# Mutations in a nanobody modelled against a Methanosphaera regulator

The starting design was a 117-residue nanobody modelled against a helix-turn-helix transcriptional regulator from an unclassified Methanosphaera.

Target sequence: MKRDDEIFENWGGPDCPIDATLELIGRKWVIAIIRDMFLGCKHFNEFKKNKRNLSNSVLSDTLKFMEEQGLIEKKVSDNNSRHNTEYYLTEKAKKLNVIIYDMLLYGLDVLNCDYDKIDDFQNRMKKGYGELLKIE

Starting nanobody: QVQLVESGGGLVQPGGSLRLSCAASRSFSEFSMGGWYRQAPGKERESVASHLRDIGPDYADSVKGRFTISRDNAKNTVYLQMNSLKPEDTAVYYCTTVDLQTFRFSWGQGTQVTVSS

Modelled complex:
């Protein structure tokens, strides 16, 4: 059966839930920053670490986008006037935990991401990430 | 690259105790998962214990209740306290670290533990 192009042409946005999700998390650094926040990062300079090609302007724009999309909340501590902005995952963003975990599994099981021999190592990584991402 | 140096191995009688130390060449990141593996002669390397920040440690079933992993960030050192040692605990023990953010990992050279009367 041919694709019904008339149905897709009449809808006002992404009809595919996967496409809608990609518009949210498909920007290069979004998932990496959410991963880091699950790991405990909450400050601008912490998100910069270990991201060689992430400029300050791109990080700032990415965080602004994530806030506008309801993925993170910005909180300003008033116990010190310098560098006290903290970023926290919203409940909407916390539901991405299963996606991030499946990306980990794909990278470990399919892409053979670069690491030494895998005895019980992969199982420990899966368990550690499962606990940090709060996978049930 | 983090360099890891194990120490504290040796010969001990069954029921005895040893404390292994693993000194790192630089500070552990907050995203580091430390661990211990062991390899007995003629067997594959197996996981013994791991530790991730404030999340409770994880142990192989064969060592639960007898071994305790801990980390001293001020000294850049991971410890494995081994109590109630059995002959089947005889192995070369390797310290490892992996950074969960970058997946870079390091292995020590290993330290021999022999449990024999």
């Amino acid at each position: 059966m041919k694709r019904d192009d008339e149905i897709f042409e009449n809808w006002g946005g992404p009809d595919c839930p996967i496409d809608a999700t990609l518009e949210l998390i498909g920007r290069k650094w979004v998932i990496a920053i959410i991963r880091d926040m699950f790991l405990g990062c909450k400050h601008f300079n912490e998100f910069k670490k270990n991201k060689r090609n992430l400029s300050n302007s791109v990080l700032s724009d990415t965080l602004k986008f994530m806030e506008e999309q309801g993925l993170i909340e910005k909180k300003v501590s008033d116990n010190n006037s310098r560098h006290n902005t903290e970023y926290y995952l919203t409940e909407k963003a916390k539901k991405l935990n299963v996606i991030i975990y499946d990306m980990l599994l794909y990278g470990l099981d399919v892409l053979n991401c670069d690491y030494d021999k895998i005895d019980d190592f992969q199982n420990r990584m899966k368990k550690g990430y499962g606990e940090l991402l709060k996978i049930e | 690259q983090v360099q890891l140096v194990e120490s504290g191995g040796g010969l001990v009688q069954p029921g005895g105790s040893l404390r292994l130390s693993c000194a790192a060449s630089r500070s552990f990141s907050e995203f580091s998962m430390g661990g211990w593996y062991r390899q007995a002669p003629g067997k594959e390397r197996e996981s013994v214990a791991s530790h991730l920040r404030d999340i409770g440690p994880d142990y192989a079933d064969s060592v639960k209740g007898r071994f305790t992993i801990s980390r001293d960030n001020a000294k850049n050192t991971v410890y494995l306290q081994m109590n109630s040692l059995k002959p089947e605990d005889t192995a070369v023990y390797y310290c490892t670290t992996v950074d969960l953010q970058t997946f870079r990992f390091s292995w020590g050279q290993g330290t021999q533990v022999t449990v024999s009367s």

Numbering runs sequentially along each chain, without an antibody scheme, and all mutations are in the binder. Its CDR3 loop lay across a hydrophobic patch formed by target F121, M125 and Y129, and reached target D36 and N50. CDR2 followed the target helix from R124 to L132, CDR1 sat by target L39, and the framework met target F121 and R124. Nothing was measured in a laboratory: the structures were predicted, and each effect was judged from the model's rating of the interface.

Step 1. F31P replaced a CDR1 phenylalanine that rested on target L39 and C41. The predicted verdict was beneficial, and the variant became the current lead. Proline kept the L39 contact, while binder L100 gained target L39 and binder F103 gained target F121. A smaller, stiffer residue may have let CDR3 settle closer.

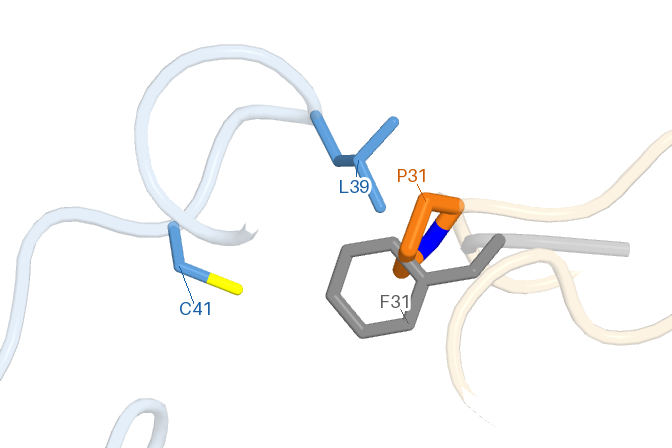
F31P beside target L39 and C41, with the old side chain gray, the new one orange and target residues blue. These views use one predicted model apiece and draw its polar contacts as dashes; the text goes by what most predictions agree on, which may be fewer bonds.

Step 2. P31W and D58N replaced the proline on target L39 and a CDR2 aspartate that formed salt bridges with target R124 and K127. The outcome was a large loss of predicted binding. The model could not place the binder reliably; added bulk, lost charge or both may have been responsible.

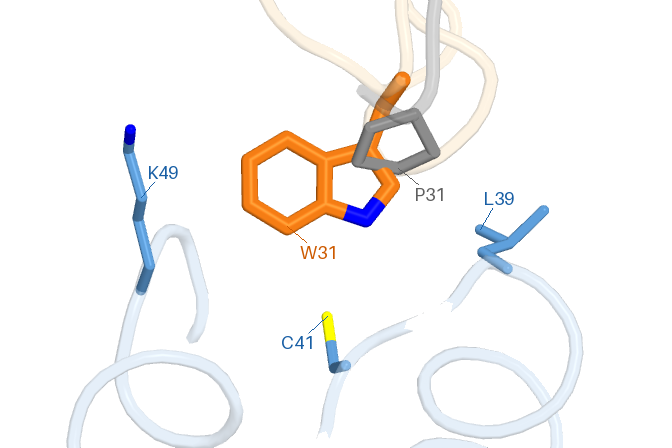
P31W with target L39, C41 and K49.

Step 3. D58W removed the same salt-bridging aspartate, while V98L lengthened a CDR3 valine lying against target F121. The pair was evaluated, and the computed call was strongly unfavorable. No dependable complex emerged, and lost charge pairing could not be separated from possible crowding.

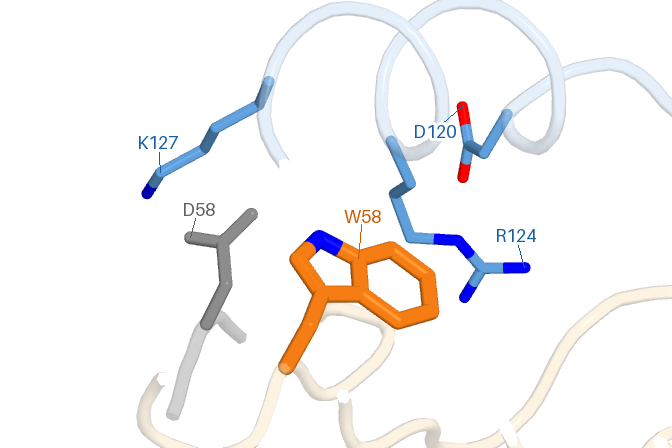
D58W with target D120, R124 and K127.

Step 4. D58K reversed the charge facing target R124 and K127, and L100S replaced a CDR3 leucine that touched target L39, M125 and Y129. This binder was expected to bind far less avidly than the current lead. Its placement was uncertain, with charge repulsion and lost hydrophobic contact both plausible causes.

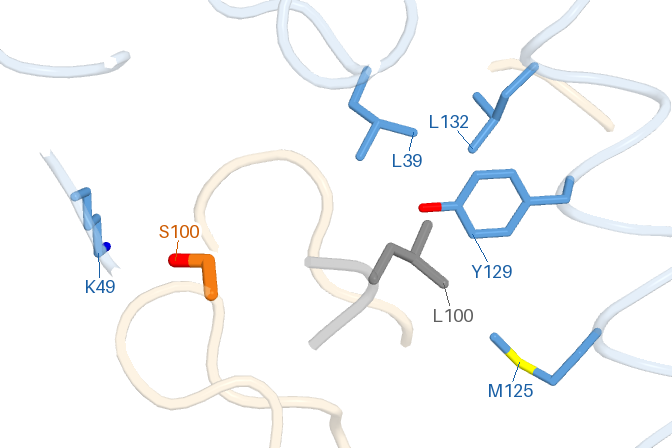
L100S, overlaid on the earlier design's pose, with target L39, M125, Y129 and L132.

Step 5. L100D changed only that leucine, whose backbone also hydrogen-bonded to target Y129. With it in place, predicted binding fell sharply. The model found no convincing arrangement, probably because burying a carboxylate among nonpolar side chains is costly.

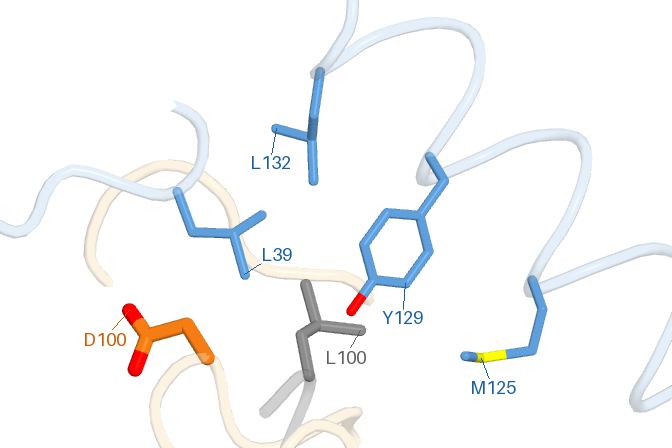
L100D with target L39, M125, Y129 and L132.

Step 6. Q101N shortened a CDR3 glutamine that hydrogen-bonded to target D36 and N50. In the model, the target was engaged far worse than by the current lead. Asparagine only grazed target R35, D36, L39 and N50. Its amide may have been partly shielded from water yet too short to reach compensating partners.

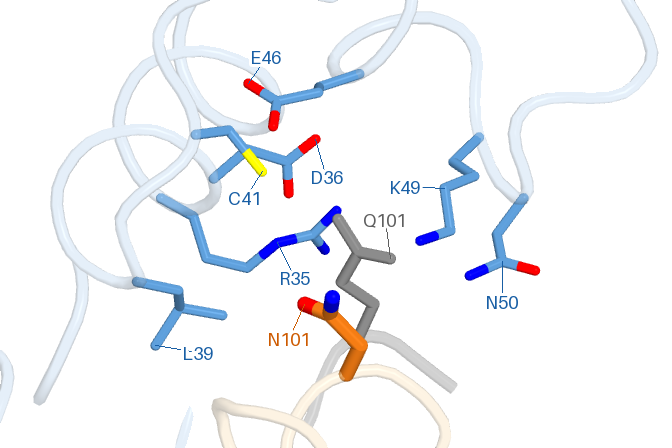
Q101N with target R35, D36, L39 and N50.

Step 7. F103W enlarged a CDR3 ring seated among target L104, Y115, F121, M125 and Y129. The computed verdict was inconsequential, and phenylalanine was retained. Tryptophan kept those neighbors and added target L108, suggesting that the pocket had room for a larger aromatic but did not reward it.

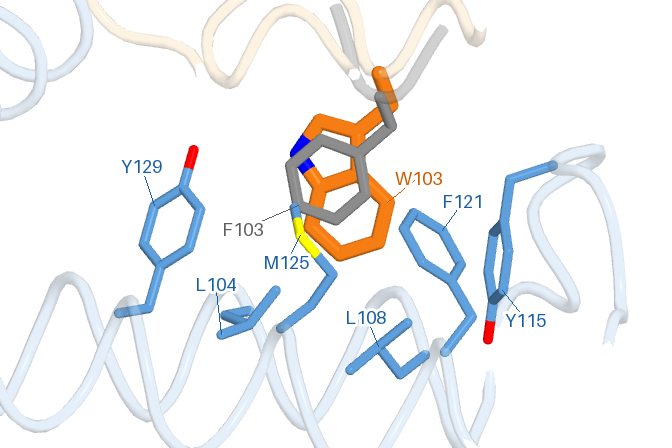
F103W with target L104, L108, Y115, F121, M125 and Y129.

Step 8. Y59D replaced a CDR2 tyrosine that lightly brushed target R124. The outcome was a loss of predicted binding. Aspartate made no lasting contact despite the nearby arginine. The contacts did not explain the loss, although the tyrosine may have supported the nanobody's own structure.

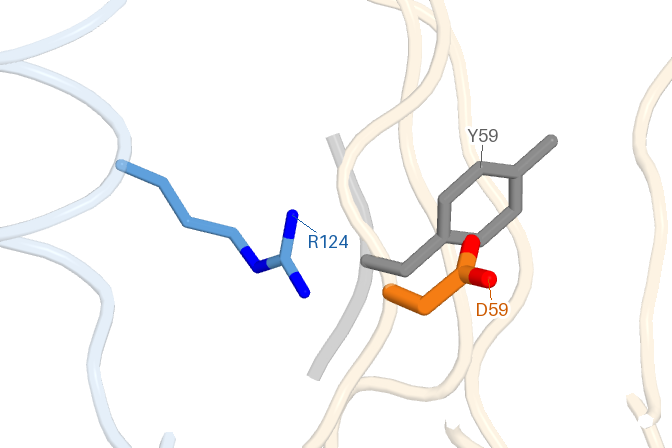
Y59D with target R124.

Step 9. L52Y changed a CDR2 leucine lying on target G128 and L132, and T102D changed a CDR3 threonine against target N50. On evaluation, the predicted effect was unfavorable. Tyrosine kept target L132 and hydrogen-bonded to the backbone of target L39 but left G128, while aspartate stayed on N50. Either poorer packing or the new charge could have outweighed the added bond.

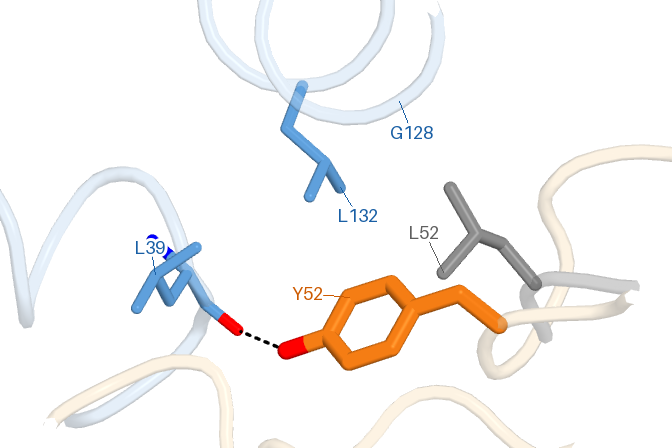
L52Y with target L39, G128 and L132.

Step 10. V98W put tryptophan in place of the valine on target F121. The variant was expected to bind much less avidly than the current lead. No reliable binding mode was found, suggesting too little space for so large a side chain.

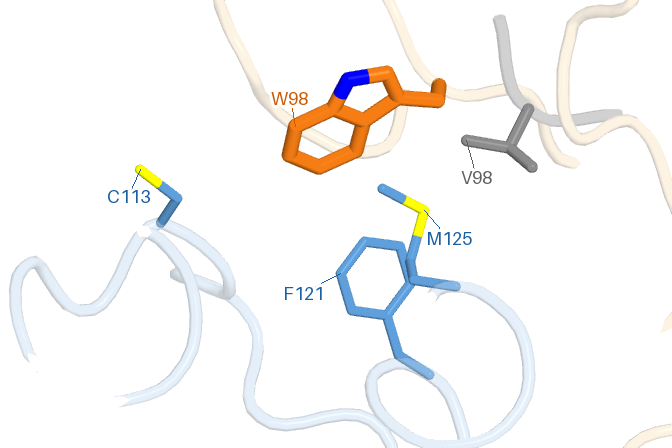
V98W with target C113, F121 and M125.

Step 11. G56P replaced a CDR2 glycine with no persistent target contact, and F105M replaced a CDR3 phenylalanine against target D116 and F121. With both in place, predicted binding rose, and the pair was carried forward. Proline remained off the target, and methionine kept the same partners. Loop stiffening or a more adaptable side chain may have helped, but neither mutation was tested alone.

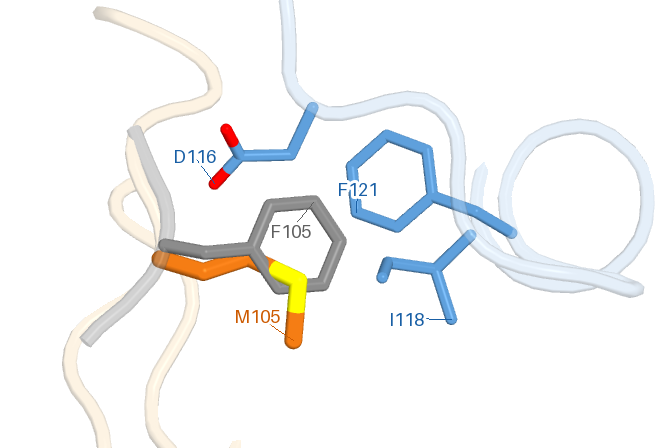
F105M with target D116, I118 and F121.

Step 12. D54Y replaced a CDR2 aspartate that had no stable contact with the target. The target was predicted to be engaged worse than by the current lead. Tyrosine found no partner either, so the contacts offered no explanation.

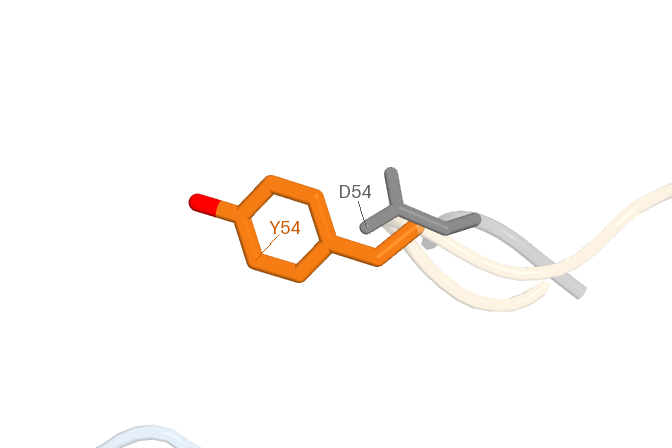
D54Y, with no target residue near enough to be drawn.

Step 13. V98F substituted an aromatic ring for the valine, which now touched target F121 and M125. The computed verdict was detrimental. Phenylalanine kept both partners, but binder L100 lost target M125, binder Q101 lost its hydrogen bond to target N50, and binder M105 lost target F121. The ring probably wedged the rest of CDR3 away from the surface.

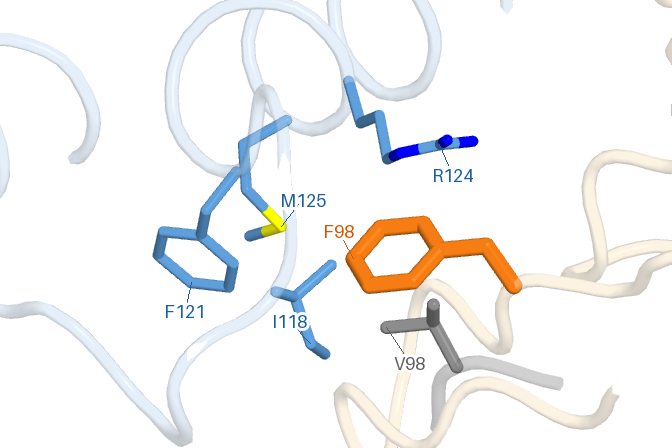
V98F with target I118, F121, R124 and M125.

Step 14. L100M exchanged the leucine on target L39, M125 and Y129 for a longer, unbranched side chain. The outcome was a gain in predicted binding, and this variant became the current lead. Methionine gave up L39 but reached target G128 and L132, keeping the backbone hydrogen bond to Y129. Binder S47 gained a backbone hydrogen bond to target D119, and binder S50 and Q101 met target R124 and L39, respectively. The flexible chain likely fitted the helix more closely.

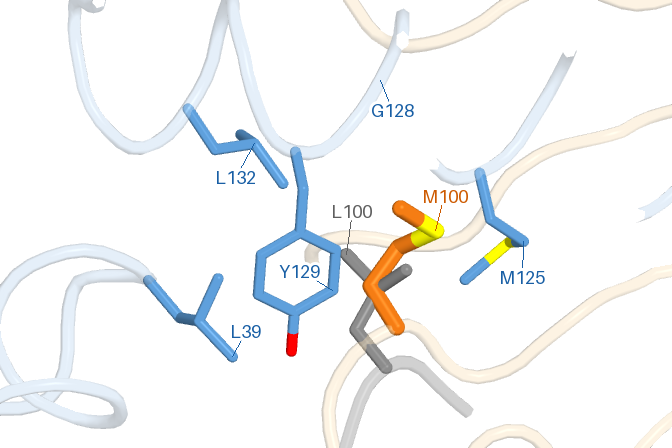
L100M with target L39, M125, G128, Y129 and L132.

Step 15. M100F replaced that methionine along the target helix, and Q101L replaced the glutamine touching target D36, L39 and N50. The pair was evaluated, and the computed call was strongly unfavorable. Phenylalanine preserved methionine's contacts, whereas leucine kept only L39. Binder S47, S50 and T102 lost their respective contacts with target D119, R124 and N50, suggesting a wider shift that either mutation could have caused.

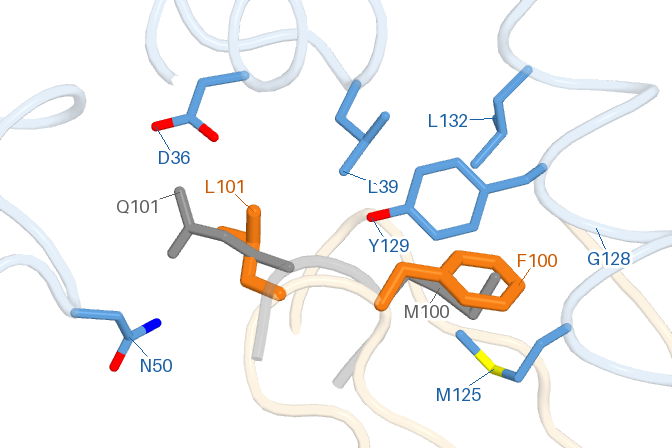
M100F and Q101L with target D36, L39, N50, M125, Y129 and L132.

Step 16. Q101R replaced the glutamine bonded to target D36 and N50, and F103Q replaced the ring in the pocket around target F121 and Y129. This binder was expected to bind far less avidly than the current lead. It could not be positioned with confidence. A polar group in the hydrophobic pocket was a plausible cause, as was arginine's bulk or charge.

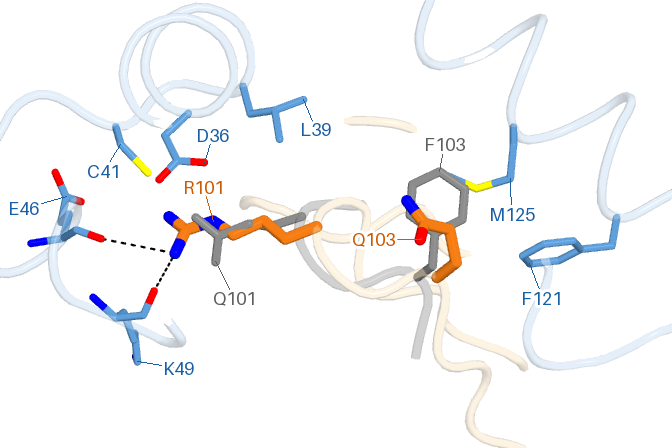
Q101R and F103Q with target D36, L39, E46, F121 and M125.

Step 17. L52S shrank the leucine on target G128 and L132, and I55F enlarged a CDR2 isoleucine against target E131. With both in place, predicted binding fell steeply. Serine lost touch with the target, while phenylalanine spread over G128, E131 and L132. Binder S47 lost its bond to target D119, and binder R53 left target L132. The ring may have been a poor substitute for leucine's packing, though the effects were not separated.

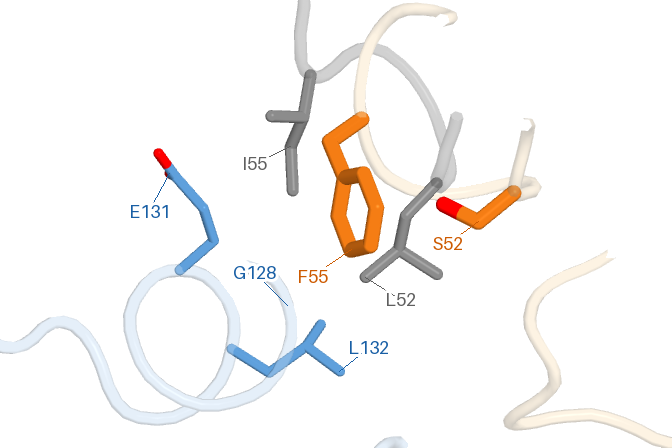
I55F and L52S with target G128, E131 and L132.

Step 18. Q101I put a branched hydrocarbon in place of the glutamine bonded to target D36 and N50. In the model, the target was engaged about as well as by the current lead, which was kept. Isoleucine only skimmed target R35, D36, L39, C41 and Y129, and binder M100 lost target L132. Glutamine's hydrogen bonds thus appeared dispensable, perhaps because isoleucine, unlike asparagine, left no polar group unpaired.

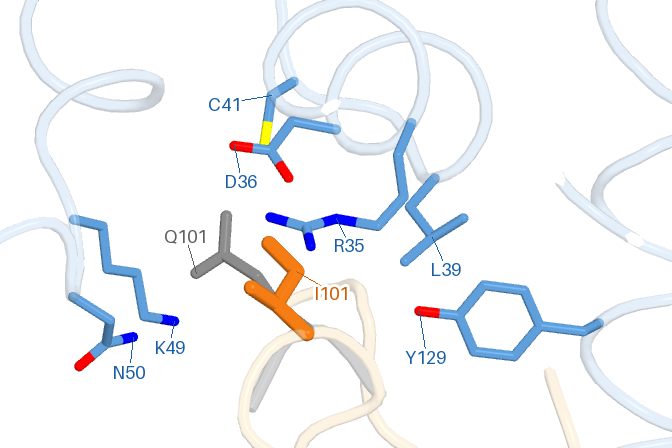
Q101I with target R35, D36, L39, C41, N50 and Y129.

The best design carried F31P, G56P, L100M and F105M. Its predicted binding was far better than that of the starting design, and its interface was modelled with confidence.

Final nanobody: QVQLVESGGGLVQPGGSLRLSCAASRSFSEPSMGGWYRQAPGKERESVASHLRDIPPDYADSVKGRFTISRDNAKNTVYLQMNSLKPEDTAVYYCTTVDMQTFRMSWGQGTQVTVSS

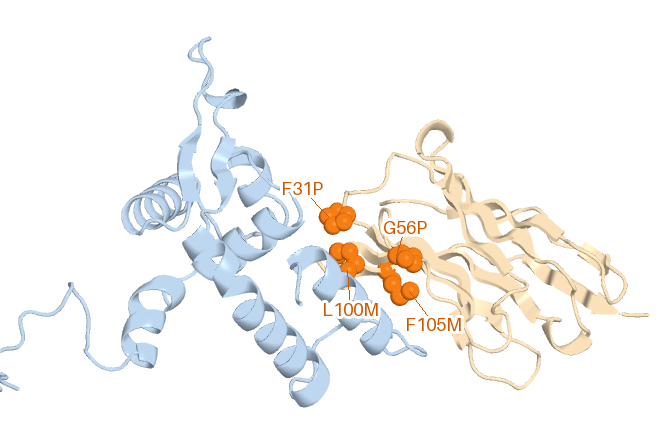
The final complex, with the target pale blue, the binder pale orange and side chains that differ from the start as orange spheres.

For this target, the predictions favored a hydrophobic CDR3 fitted to target F121, M125 and Y129. On the binder, that meant compact valine at 98, flexible methionine at 100, and phenylalanine or tryptophan at 103. Proline was favored at 31, as was proline at 56 together with methionine at 105. Position 101 accepted glutamine or isoleucine. The best design also kept binder L52 on target G128 and L132, and binder D58 paired with target K127, although both were only ever changed alongside another residue. The predictions argued against aromatic bulk at 98, aspartate at 100 and asparagine at 101, and against treating binder D54 and Y59 as free to change merely because they made little or no contact.